Working out what a nanobody needs to bind a DsrE family protein, one design at a time

Target, a DsrE family protein from Gammaproteobacteria (possibly one domain of it): MEHNGSQRVLILVASGPSTPARCAAPFHIATLLACMDAEVTLYLTGVGTQLARREVAASLRAVEGGEPLLHFIRNAKQAGSRLLMCRQSGVQLDP
Starting binder, a nanobody: DVQLVESGGGLVQPGGSLRLSCAASESNSSLYIRAWYRQGPGEQRELVAVIFSSGDIHYADSVKGRFTISRDNAKNMVYLLMSNLRPEDTAVYYCNRGPRGPWGQGTQVTVSS

In silico complex, binder last:
Amino acid sequence: MEHNGSQRVLILVASGPSTPARCAAPFHIATLLACMDAEVTLYLTGVGTQLARREVAASLRAVEGGEPLLHFIRNAKQAGSRLLMCRQSGVQLDP
Amino acid sequence: DVQLVESGGGLVQPGGSLRLSCAASESNSSLYIRAWYRQGPGEQRELVAVIFSSGDIHYADSVKGRFTISRDNAKNMVYLLMSNLRPEDTAVYYCNRGPRGPWGQGTQVTVSS
């Protein structure tokens, strides 16, 4: 009844559009881990929350000539990864 | 309604080879990952190989060097070439776009002398 063999993995995504080379890997790794029966959560925080914006994800490419970030995000979601975003990142500017 | 249909299974002796095929009913299937899974008798379904839209490939450790996944986007086909087959490769093999259903009927591979 219970799933004893599944691993639960949290991936923190704190890199944003100013470092495009760093943005695809968390979603690619999440996809692979989910395909290997892990419960994967991607937690977007800091400038990483900008990656949740469709226009950003559609235009951002980790490598020249490569797939847009949006494809990596879609793969991760299709594989069952959960995407969570830290809403506190926006409100912490006024402590 | 996208269907992925597996074929190419059969009975083979240890050391033999088979090529499995995964046909997709829709032309946009190249935008998604494609994965082969297998489920042996009394076992959990496990990942065998995955090919990403980028062309990146990952294999389970148990099949590295023996199995090859490939994709023909013009035909909307994904293949699994299995070489040097062992009795422990006996399973129903499934093609899917990831670890979640729905699952097809699969194709039976039996490796026995």

Residues are numbered sequentially along each chain as shown, not by an antibody scheme. Everything below, structures and outcomes alike, was computed by a structure prediction model, and none of it has been tested at the bench.

The site on the target is mostly helical: one stretch runs from His28 to Met36, another from His71 to Ala79, with Asp37 and Glu67 on loops. In the starting design, CDR1 Ile33 packed on target Thr31 and Asn75. CDR2 covered the first helix, with Phe52 on His28, Thr31 and Leu32, Asp56 on His28, and His58 on Leu32. In CDR3, Pro99 sat on Ala34, Cys35 and Ala79, while the Arg100 side chain hydrogen-bonded to the backbone of Lys77 and packed on Gly80. Framework Tyr37 hydrogen-bonded to the backbone of Cys35, and framework Leu47 packed on that same cysteine.

The first design carried two mutations, valine 50 to phenylalanine in CDR2 and arginine 100 to tryptophan in CDR3. Val50 had only grazed target Leu32; Arg100 held the Lys77 backbone and Gly80. The design is expected to be a much weaker binder than the start, which stayed the running best. The model could not place either new side chain reliably, so there were no contacts to read. Losing arginine's positive charge may have contributed.

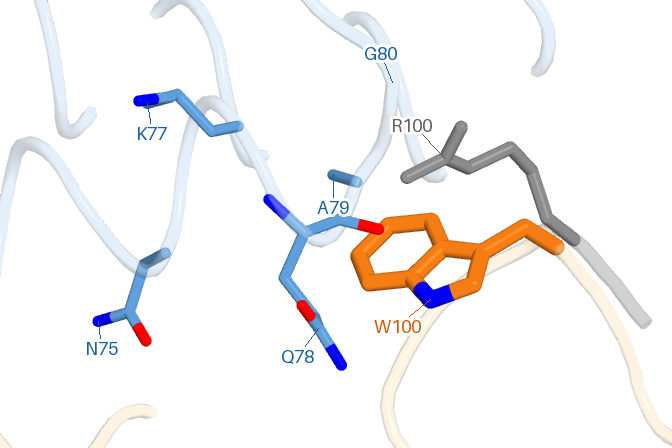
Close-up of arginine 100 to tryptophan, laid onto the earlier design's pose, with target Asn75, Lys77, Gln78, Ala79 and Gly80; the old side chain is gray, the new one orange and the target's residues blue. Only one of the repeated predictions is pictured each time, with dashes for its possible hydrogen bonds; some don't hold up in repeat predictions, and the text doesn't count them.

Next came leucine 31 to valine in CDR1, aspartate 56 to proline in CDR2 and arginine 100 to aspartate. Leu31 made slight contact with target Asn75, Asp56 packed on His28, and Arg100 had the contacts already described. Predicted affinity fell sharply, and the mutations were dropped. Again no dependable arrangement emerged at the interface. Aspartate reverses the charge at position 100, a plausible part of the problem, though three changes were made together.

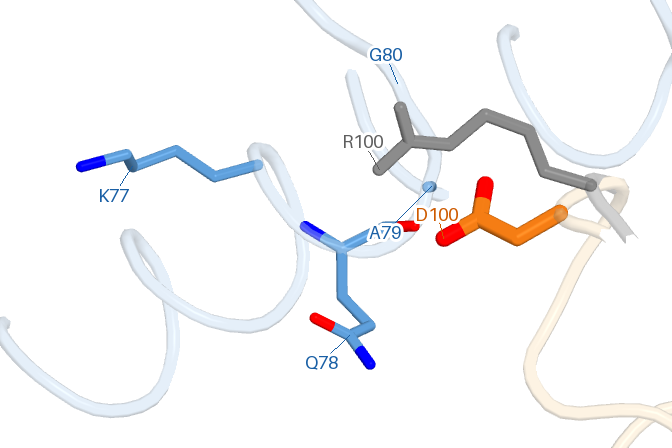
Close-up of arginine 100 to aspartate, laid onto the earlier design's pose, with target Lys77, Gln78, Ala79 and Gly80.

The third design paired phenylalanine 52 to isoleucine with arginine 100 to phenylalanine. Phe52 was the CDR2 ring lying on target His28, Thr31 and Leu32. This design ranked far lower than the running best and was set aside. Its contacts could not be trusted either. It gave up an aromatic ring at 52 and a charge at 100, and either loss might matter.

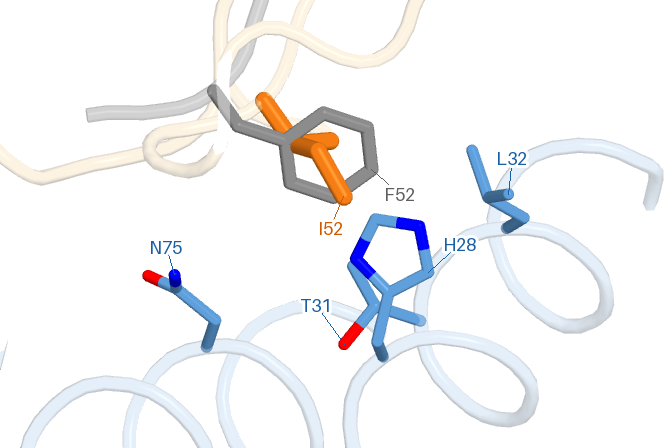
Close-up of phenylalanine 52 to isoleucine, with target His28, Thr31, Leu32 and Asn75.

Then leucine 31 to glutamine, serine 53 to histidine and arginine 97 to aspartate were tried together. All three old residues were marginal: Leu31 near target Asn75, Ser53 near Glu67 and Asn75, and Arg97 near Gln78. The design is predicted to bind more tightly, and it became the running best. His53 now packed on Glu67, His71 and Phe72 and hydrogen-bonded to Asn75, while Gln31 packed on His71. Asp97 still made only light contact with Gln78. Histidine is both larger than serine and polar, which probably suits this mixed patch.

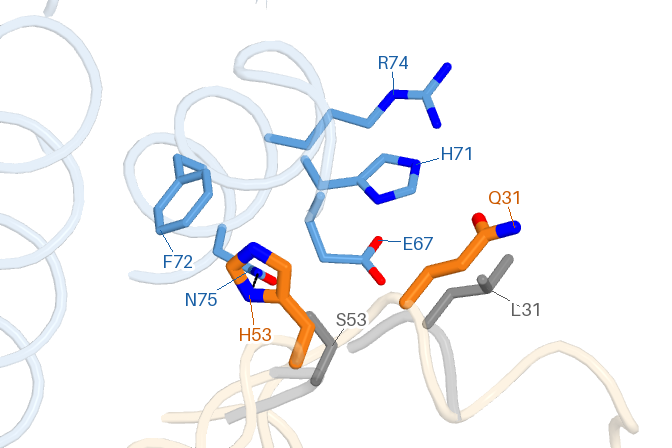
Close-up of serine 53 to histidine and leucine 31 to glutamine, with target Glu67, His71, Phe72, Arg74 and Asn75.

From there, tyrosine 32 was changed to arginine in CDR1 and histidine 58 to proline in CDR2. Tyr32 lay lightly against target Asn75, and His58 packed on Leu32. By the model, this design is much less likely to bind, so the running best stood. No reliable placement was found for either residue. Proline is smaller than histidine and has no ring like it to lay on Leu32, which may have hurt.

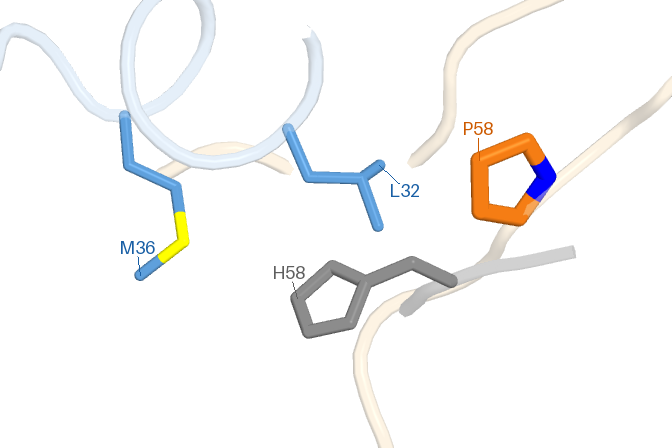
Close-up of histidine 58 to proline, with target Leu32 and Met36.

Another design combined isoleucine 33 to alanine, histidine 53 to serine and histidine 58 to phenylalanine. Ile33 packed on target Thr31 and Asn75 and also made a backbone hydrogen bond to Asn75. Predicted affinity dropped by a large margin, and the running best was kept. Ala33 retained only the backbone bond, Ser53 only its hydrogen bond to Asn75, and Phe58 still covered Leu32. Arg100 also lost its bond to the Lys77 backbone. The likeliest reading is that the two smaller side chains left too little packing.

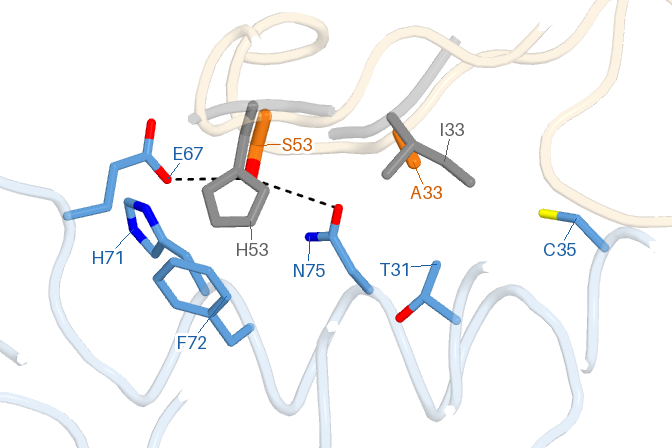
Close-up of histidine 53 to serine and isoleucine 33 to alanine, with target Thr31, Cys35, Glu67, His71, Phe72 and Asn75.

The following design had aspartate 56 to threonine, glycine 98 to arginine and arginine 100 to glutamine. Asp56 packed on target His28, Gly98 brushed Cys35, and Arg100 bonded to the Lys77 backbone while packing on Ala79 and Gly80. It ranked lower, and nothing was carried forward. Thr56 stayed on His28 and Arg98 reached Gln78, but Gln100 bonded to the Gln78 backbone instead and lost its packing. Glutamine is shorter than arginine and uncharged, a reasonable though unproven explanation.

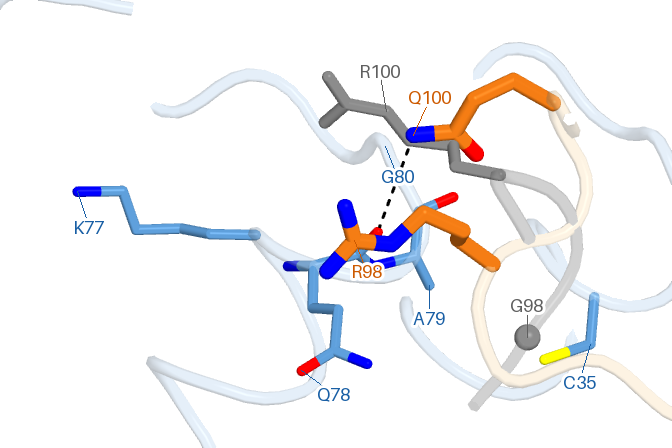
Close-up of arginine 100 to glutamine and glycine 98 to arginine, with target Cys35, Lys77, Gln78, Ala79 and Gly80.

Glutamine 31 to leucine, isoleucine 33 to proline and histidine 53 to serine followed. The old residues covered target His71 (Gln31), Thr31 and Asn75 (Ile33), and the Glu67, His71, Phe72 and Asn75 patch (His53). The design is expected to be a weaker binder, so the running best was unchanged. Leu31 held His71 only loosely, Pro33 kept Asn75 but lost Thr31, and Ser53 was left with a hydrogen bond to His71. Serine's small size probably cost packing here.

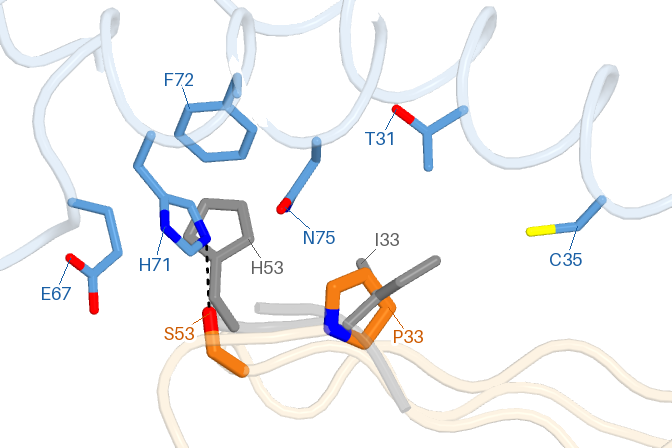
Close-up of histidine 53 to serine and isoleucine 33 to proline, with target Thr31, Cys35, Glu67, His71, Phe72 and Asn75.

After that came phenylalanine 52 to tryptophan, serine 54 to threonine and proline 99 to valine. Phe52 covered target His28, Thr31 and Leu32; Ser54 skimmed His28, Glu67 and Phe72; Pro99 packed on Ala34, Cys35 and Ala79. Predicted affinity rose, and all three mutations were carried forward. Trp52 kept Phe52's packing and added a hydrogen bond to His28, Thr54 packed on Glu67 and Phe72, and Val99 moved to Gln78. Arg100, though unmutated, now formed a salt bridge with Asp37. Tryptophan is aromatic yet able to hydrogen-bond, which may have helped.

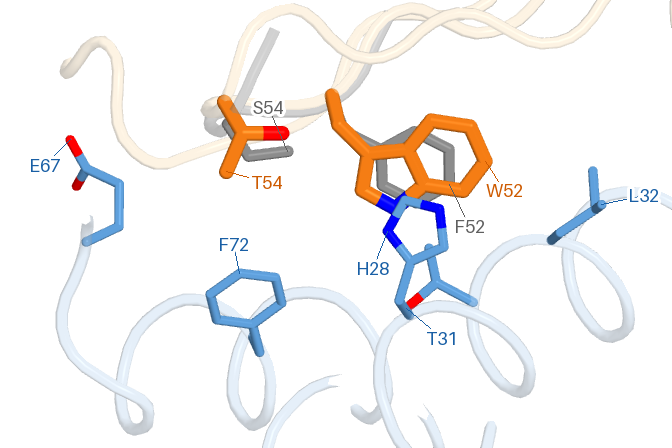
Close-up of phenylalanine 52 to tryptophan and serine 54 to threonine, with target His28, Thr31, Leu32, Glu67 and Phe72.

The next design changed glutamine 31 to glutamate, tryptophan 52 to phenylalanine and histidine 53 to serine. By now Gln31 hydrogen-bonded to target His71 and Arg74, packed on His71 and made a backbone bond to Asn75. Trp52 and His53 had the contacts given above. This design is predicted to bind much more weakly, and it was discarded. Glu31 only grazed His71, Phe52 kept His28 and Leu32, and Ser53 had no lasting contact. Arg100 also lost its backbone bonds to Ala34 and Ala79. Serine may simply have been too small to hold the patch.

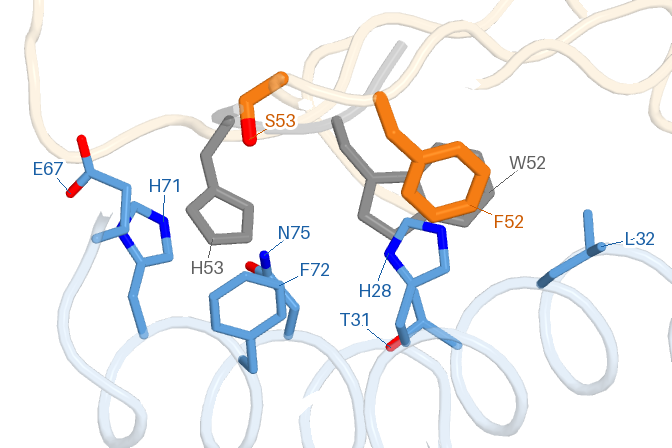
Close-up of tryptophan 52 to phenylalanine and histidine 53 to serine, with target His28, Thr31, Leu32, Glu67, His71, Phe72 and Asn75.

Histidine 53 to lysine, histidine 58 to tryptophan and arginine 100 to isoleucine were then combined. His53 and His58 held their usual places, while Arg100 bonded to the backbones of target Ala34 and Ala79 and bridged to Asp37. The design ranked far below the running best, which remained in place. The model gave no interface worth interpreting. Isoleucine has no charge to offer Asp37, one likely contributor.

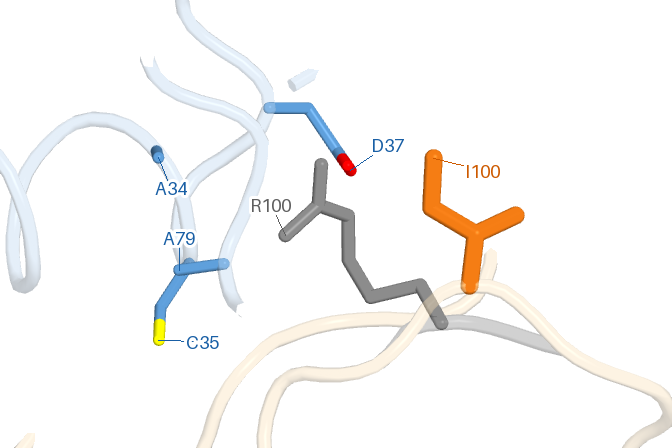
Close-up of arginine 100 to isoleucine, laid onto the earlier design's pose, with target Ala34, Cys35, Asp37 and Ala79.

Two mutations made up the next design, tyrosine 32 to phenylalanine and aspartate 97 to isoleucine. Tyr32 packed on target Gln78, and Asp97 hydrogen-bonded to Gln78 through both its side chain and its backbone. By the model it is less likely to bind, and the running best held. Phe32 made only light contact with Asn75 and Gln78, and Ile97 packed on Gln78 without either bond. An oily side chain facing a polar glutamine is a plausible cause.

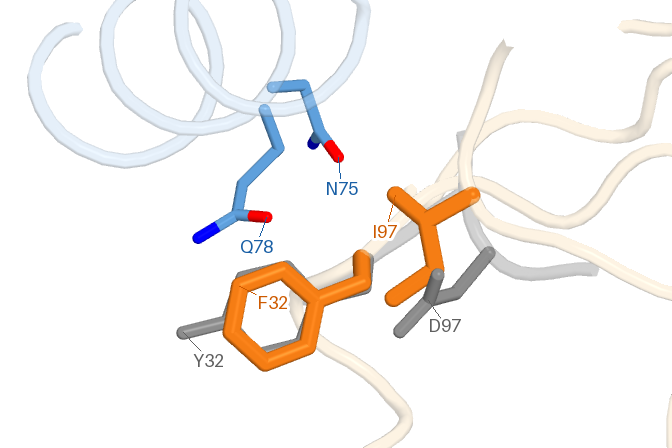
Close-up of tyrosine 32 to phenylalanine and aspartate 97 to isoleucine, with target Asn75 and Gln78.

Tyrosine 32 to phenylalanine returned, now with threonine 54 to valine and glycine 98 to arginine. Thr54 packed on target Glu67 and Phe72, and Gly98 just touched Gln78 and Ala79. Predicted affinity fell steeply, and the design was not kept. Phe32 still packed on Gln78, Val54 matched Thr54's contacts, and Arg98 added packing on Gln78. Gln31 lost its bond to Arg74, and Arg100 its bond to the Ala34 backbone. These contacts do not clearly explain so large a fall.

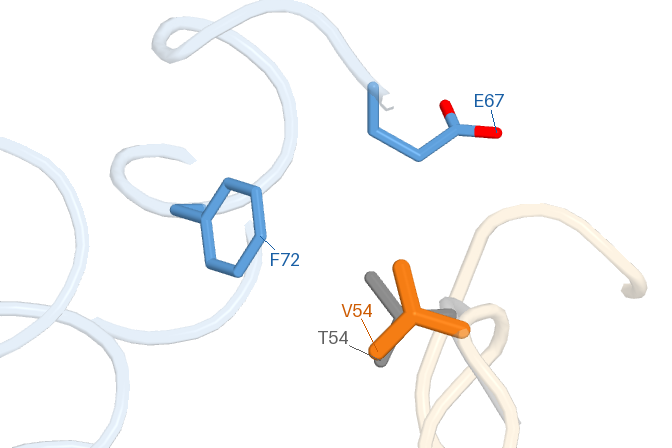
Close-up of threonine 54 to valine, with target Glu67 and Phe72.

Another three-way design took tryptophan 52 to phenylalanine, histidine 53 to serine and histidine 58 to phenylalanine. Together the old residues covered target His28, Thr31 and Leu32 on one side and Glu67, His71, Phe72 and Asn75 on the other. It is expected to be a far weaker binder, so the running best carried on. The predicted interface was too uncertain to interpret. Less polar CDR2 side chains may suit this site poorly.

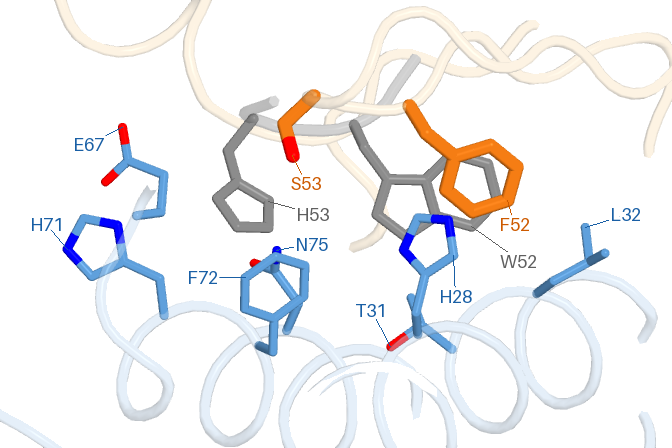
Close-up of tryptophan 52 to phenylalanine and histidine 53 to serine, with target His28, Thr31, Leu32, Glu67, His71, Phe72 and Asn75.

Valine 50 to leucine and arginine 100 to lysine were tested as a pair. Val50 packed on target Cys35; Arg100 bonded to the Ala34 and Ala79 backbones and bridged to Asp37. The design ranked higher and became the running best. Leu50 reached Leu32 as well as Cys35. Lys100 kept the salt bridge and the Ala34 backbone bond, and packed on Cys35. Leucine's extra bulk and lysine's retained charge both fit the result, but the pair was not separated.

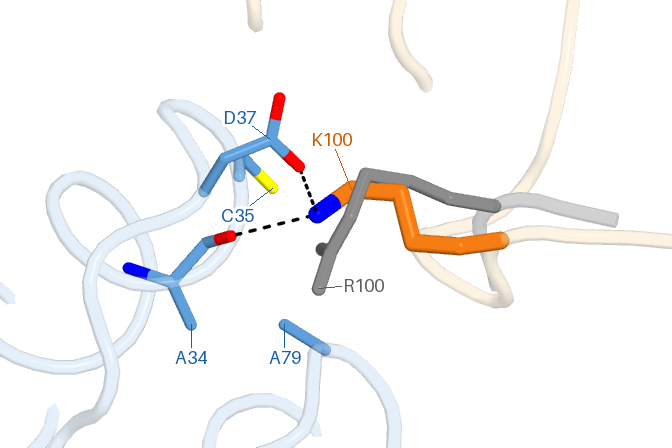
Close-up of arginine 100 to lysine, with target Ala34, Cys35, Asp37 and Ala79.

The next mutations were tryptophan 52 to histidine, aspartate 56 to threonine and valine 99 to glutamine. Trp52 now bonded to the backbone of target His28 and packed on His28 and Leu32, Asp56 bonded to and packed on His28, and Val99 packed on Gln78. The design is predicted to bind far more weakly, and the running best was retained. None of the new residues settled into a credible position. Histidine is smaller than tryptophan, and threonine lacks aspartate's charge; either could matter.

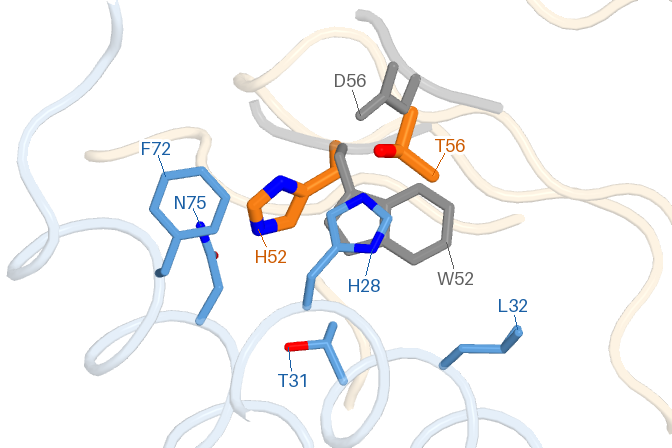
Close-up of tryptophan 52 to histidine and aspartate 56 to threonine, laid onto the earlier design's pose, with target His28, Thr31, Leu32, Phe72 and Asn75.

Tyrosine 32 to glutamate, isoleucine 33 to leucine and glycine 98 to aspartate came next. Tyr32 packed on target Arg74 and Gln78, Ile33 on Thr31 and Asn75, and Gly98 barely met Gln78 and Ala79. Predicted affinity fell a long way, leaving the running best untouched. With no trustworthy contacts, the cause is open. Glutamate does lose tyrosine's aromatic ring.

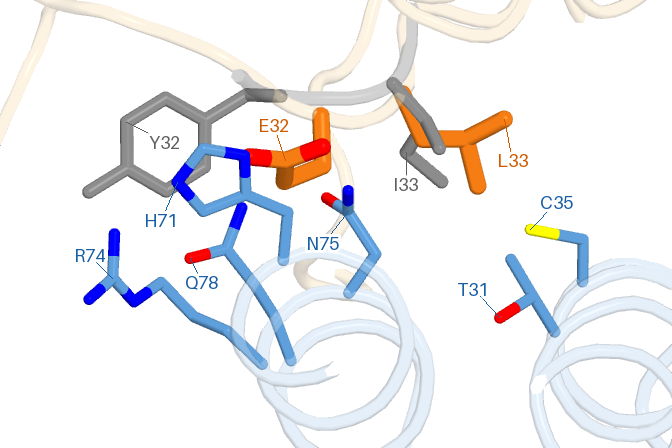
Close-up of isoleucine 33 to leucine and tyrosine 32 to glutamate, laid onto the earlier design's pose, with target Thr31, Cys35, His71, Arg74, Asn75 and Gln78.

Tryptophan 52 to phenylalanine was then joined by valine 99 to arginine and lysine 100 to arginine. The old residues covered target His28 and Leu32 (Trp52), Gln78 (Val99), and Ala34, Cys35 and Asp37 (Lys100). The design ranked about level with the running best, which was kept. Phe52 packed on His28, Thr31 and Leu32 without the hydrogen bond, Arg99 added a bond to Gln78, and Arg100 kept only the Asp37 bridge. Gains and losses may have roughly cancelled, with positive charge preserved at 100.

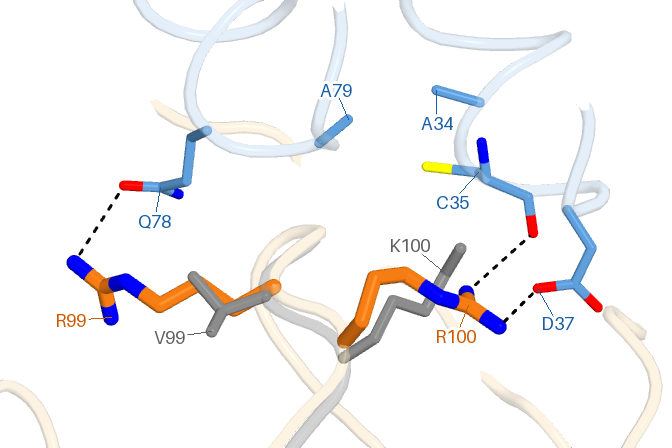
Close-up of lysine 100 to arginine and valine 99 to arginine, with target Ala34, Cys35, Asp37, Gln78 and Ala79.

One more design brought glutamine 31 to phenylalanine, tyrosine 32 to tryptophan and aspartate 56 to tyrosine. Gln31 packed on target His71 and bonded to Arg74 and, through its backbone, Asn75; Tyr32 packed on Arg74 and Gln78; Asp56 held His28. By the model this design is much less likely to bind, and it was rejected. No firm interface was predicted. Three bulkier aromatic side chains may have been too much to fit.

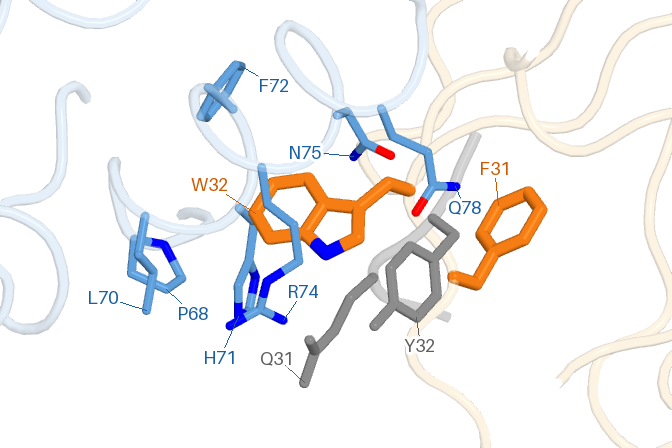
Close-up of tyrosine 32 to tryptophan and glutamine 31 to phenylalanine, laid onto the earlier design's pose, with target Pro68, Leu70, His71, Phe72, Arg74, Asn75 and Gln78.

That left the design with leucine 50 and lysine 100 as the overall best, predicted to bind far more tightly than the start and with a confidently modelled interface.

Final binder: DVQLVESGGGLVQPGGSLRLSCAASESNSSQYIRAWYRQGPGEQRELVALIWHTGDIHYADSVKGRFTISRDNAKNMVYLLMSNLRPEDTAVYYCNDGVKGPWGQGTQVTVSS

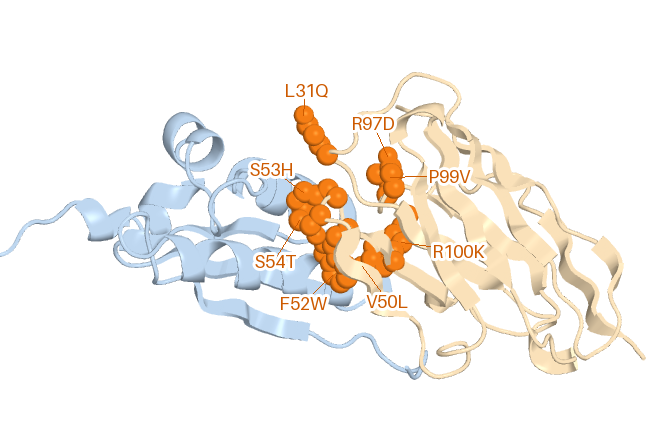
The whole final complex, with the target pale blue, the binder pale orange and the side chains that differ from the start shown as orange spheres.

What does this target want from a binder? The predictions favor a positive charge at position 100, facing target Asp37: arginine and lysine both served, while tryptophan, aspartate, phenylalanine, glutamine and isoleucine all appeared in designs that fell. They favor histidine at 53, which both packs and hydrogen-bonds across Glu67, His71, Phe72 and Asn75; every return to serine came in a weaker design. Position 52 wants a large aromatic on His28 and Leu32. Tryptophan arrived with a gain, but phenylalanine also held level in one design, so tryptophan is not clearly essential. Leucine at 50 suits the greasy spot by Leu32 and Cys35.

Around these, the best design kept glutamine 31, tyrosine 32 and isoleucine 33 against the second helix, aspartate 56 by His28, histidine 58 on Leu32, and aspartate 97 bonded to Gln78. Replacements tried at these six positions after those residues were in place all came in lower-ranked designs, but always alongside other mutations, so no single one is proven harmful. Position 99 looks more tolerant, since valine and arginine both worked near Gln78. The predictions advise against removing the charge at 100, shrinking 53, or replacing the aromatic at 52 with isoleucine or histidine, with the caution that none of these changes was tested alone.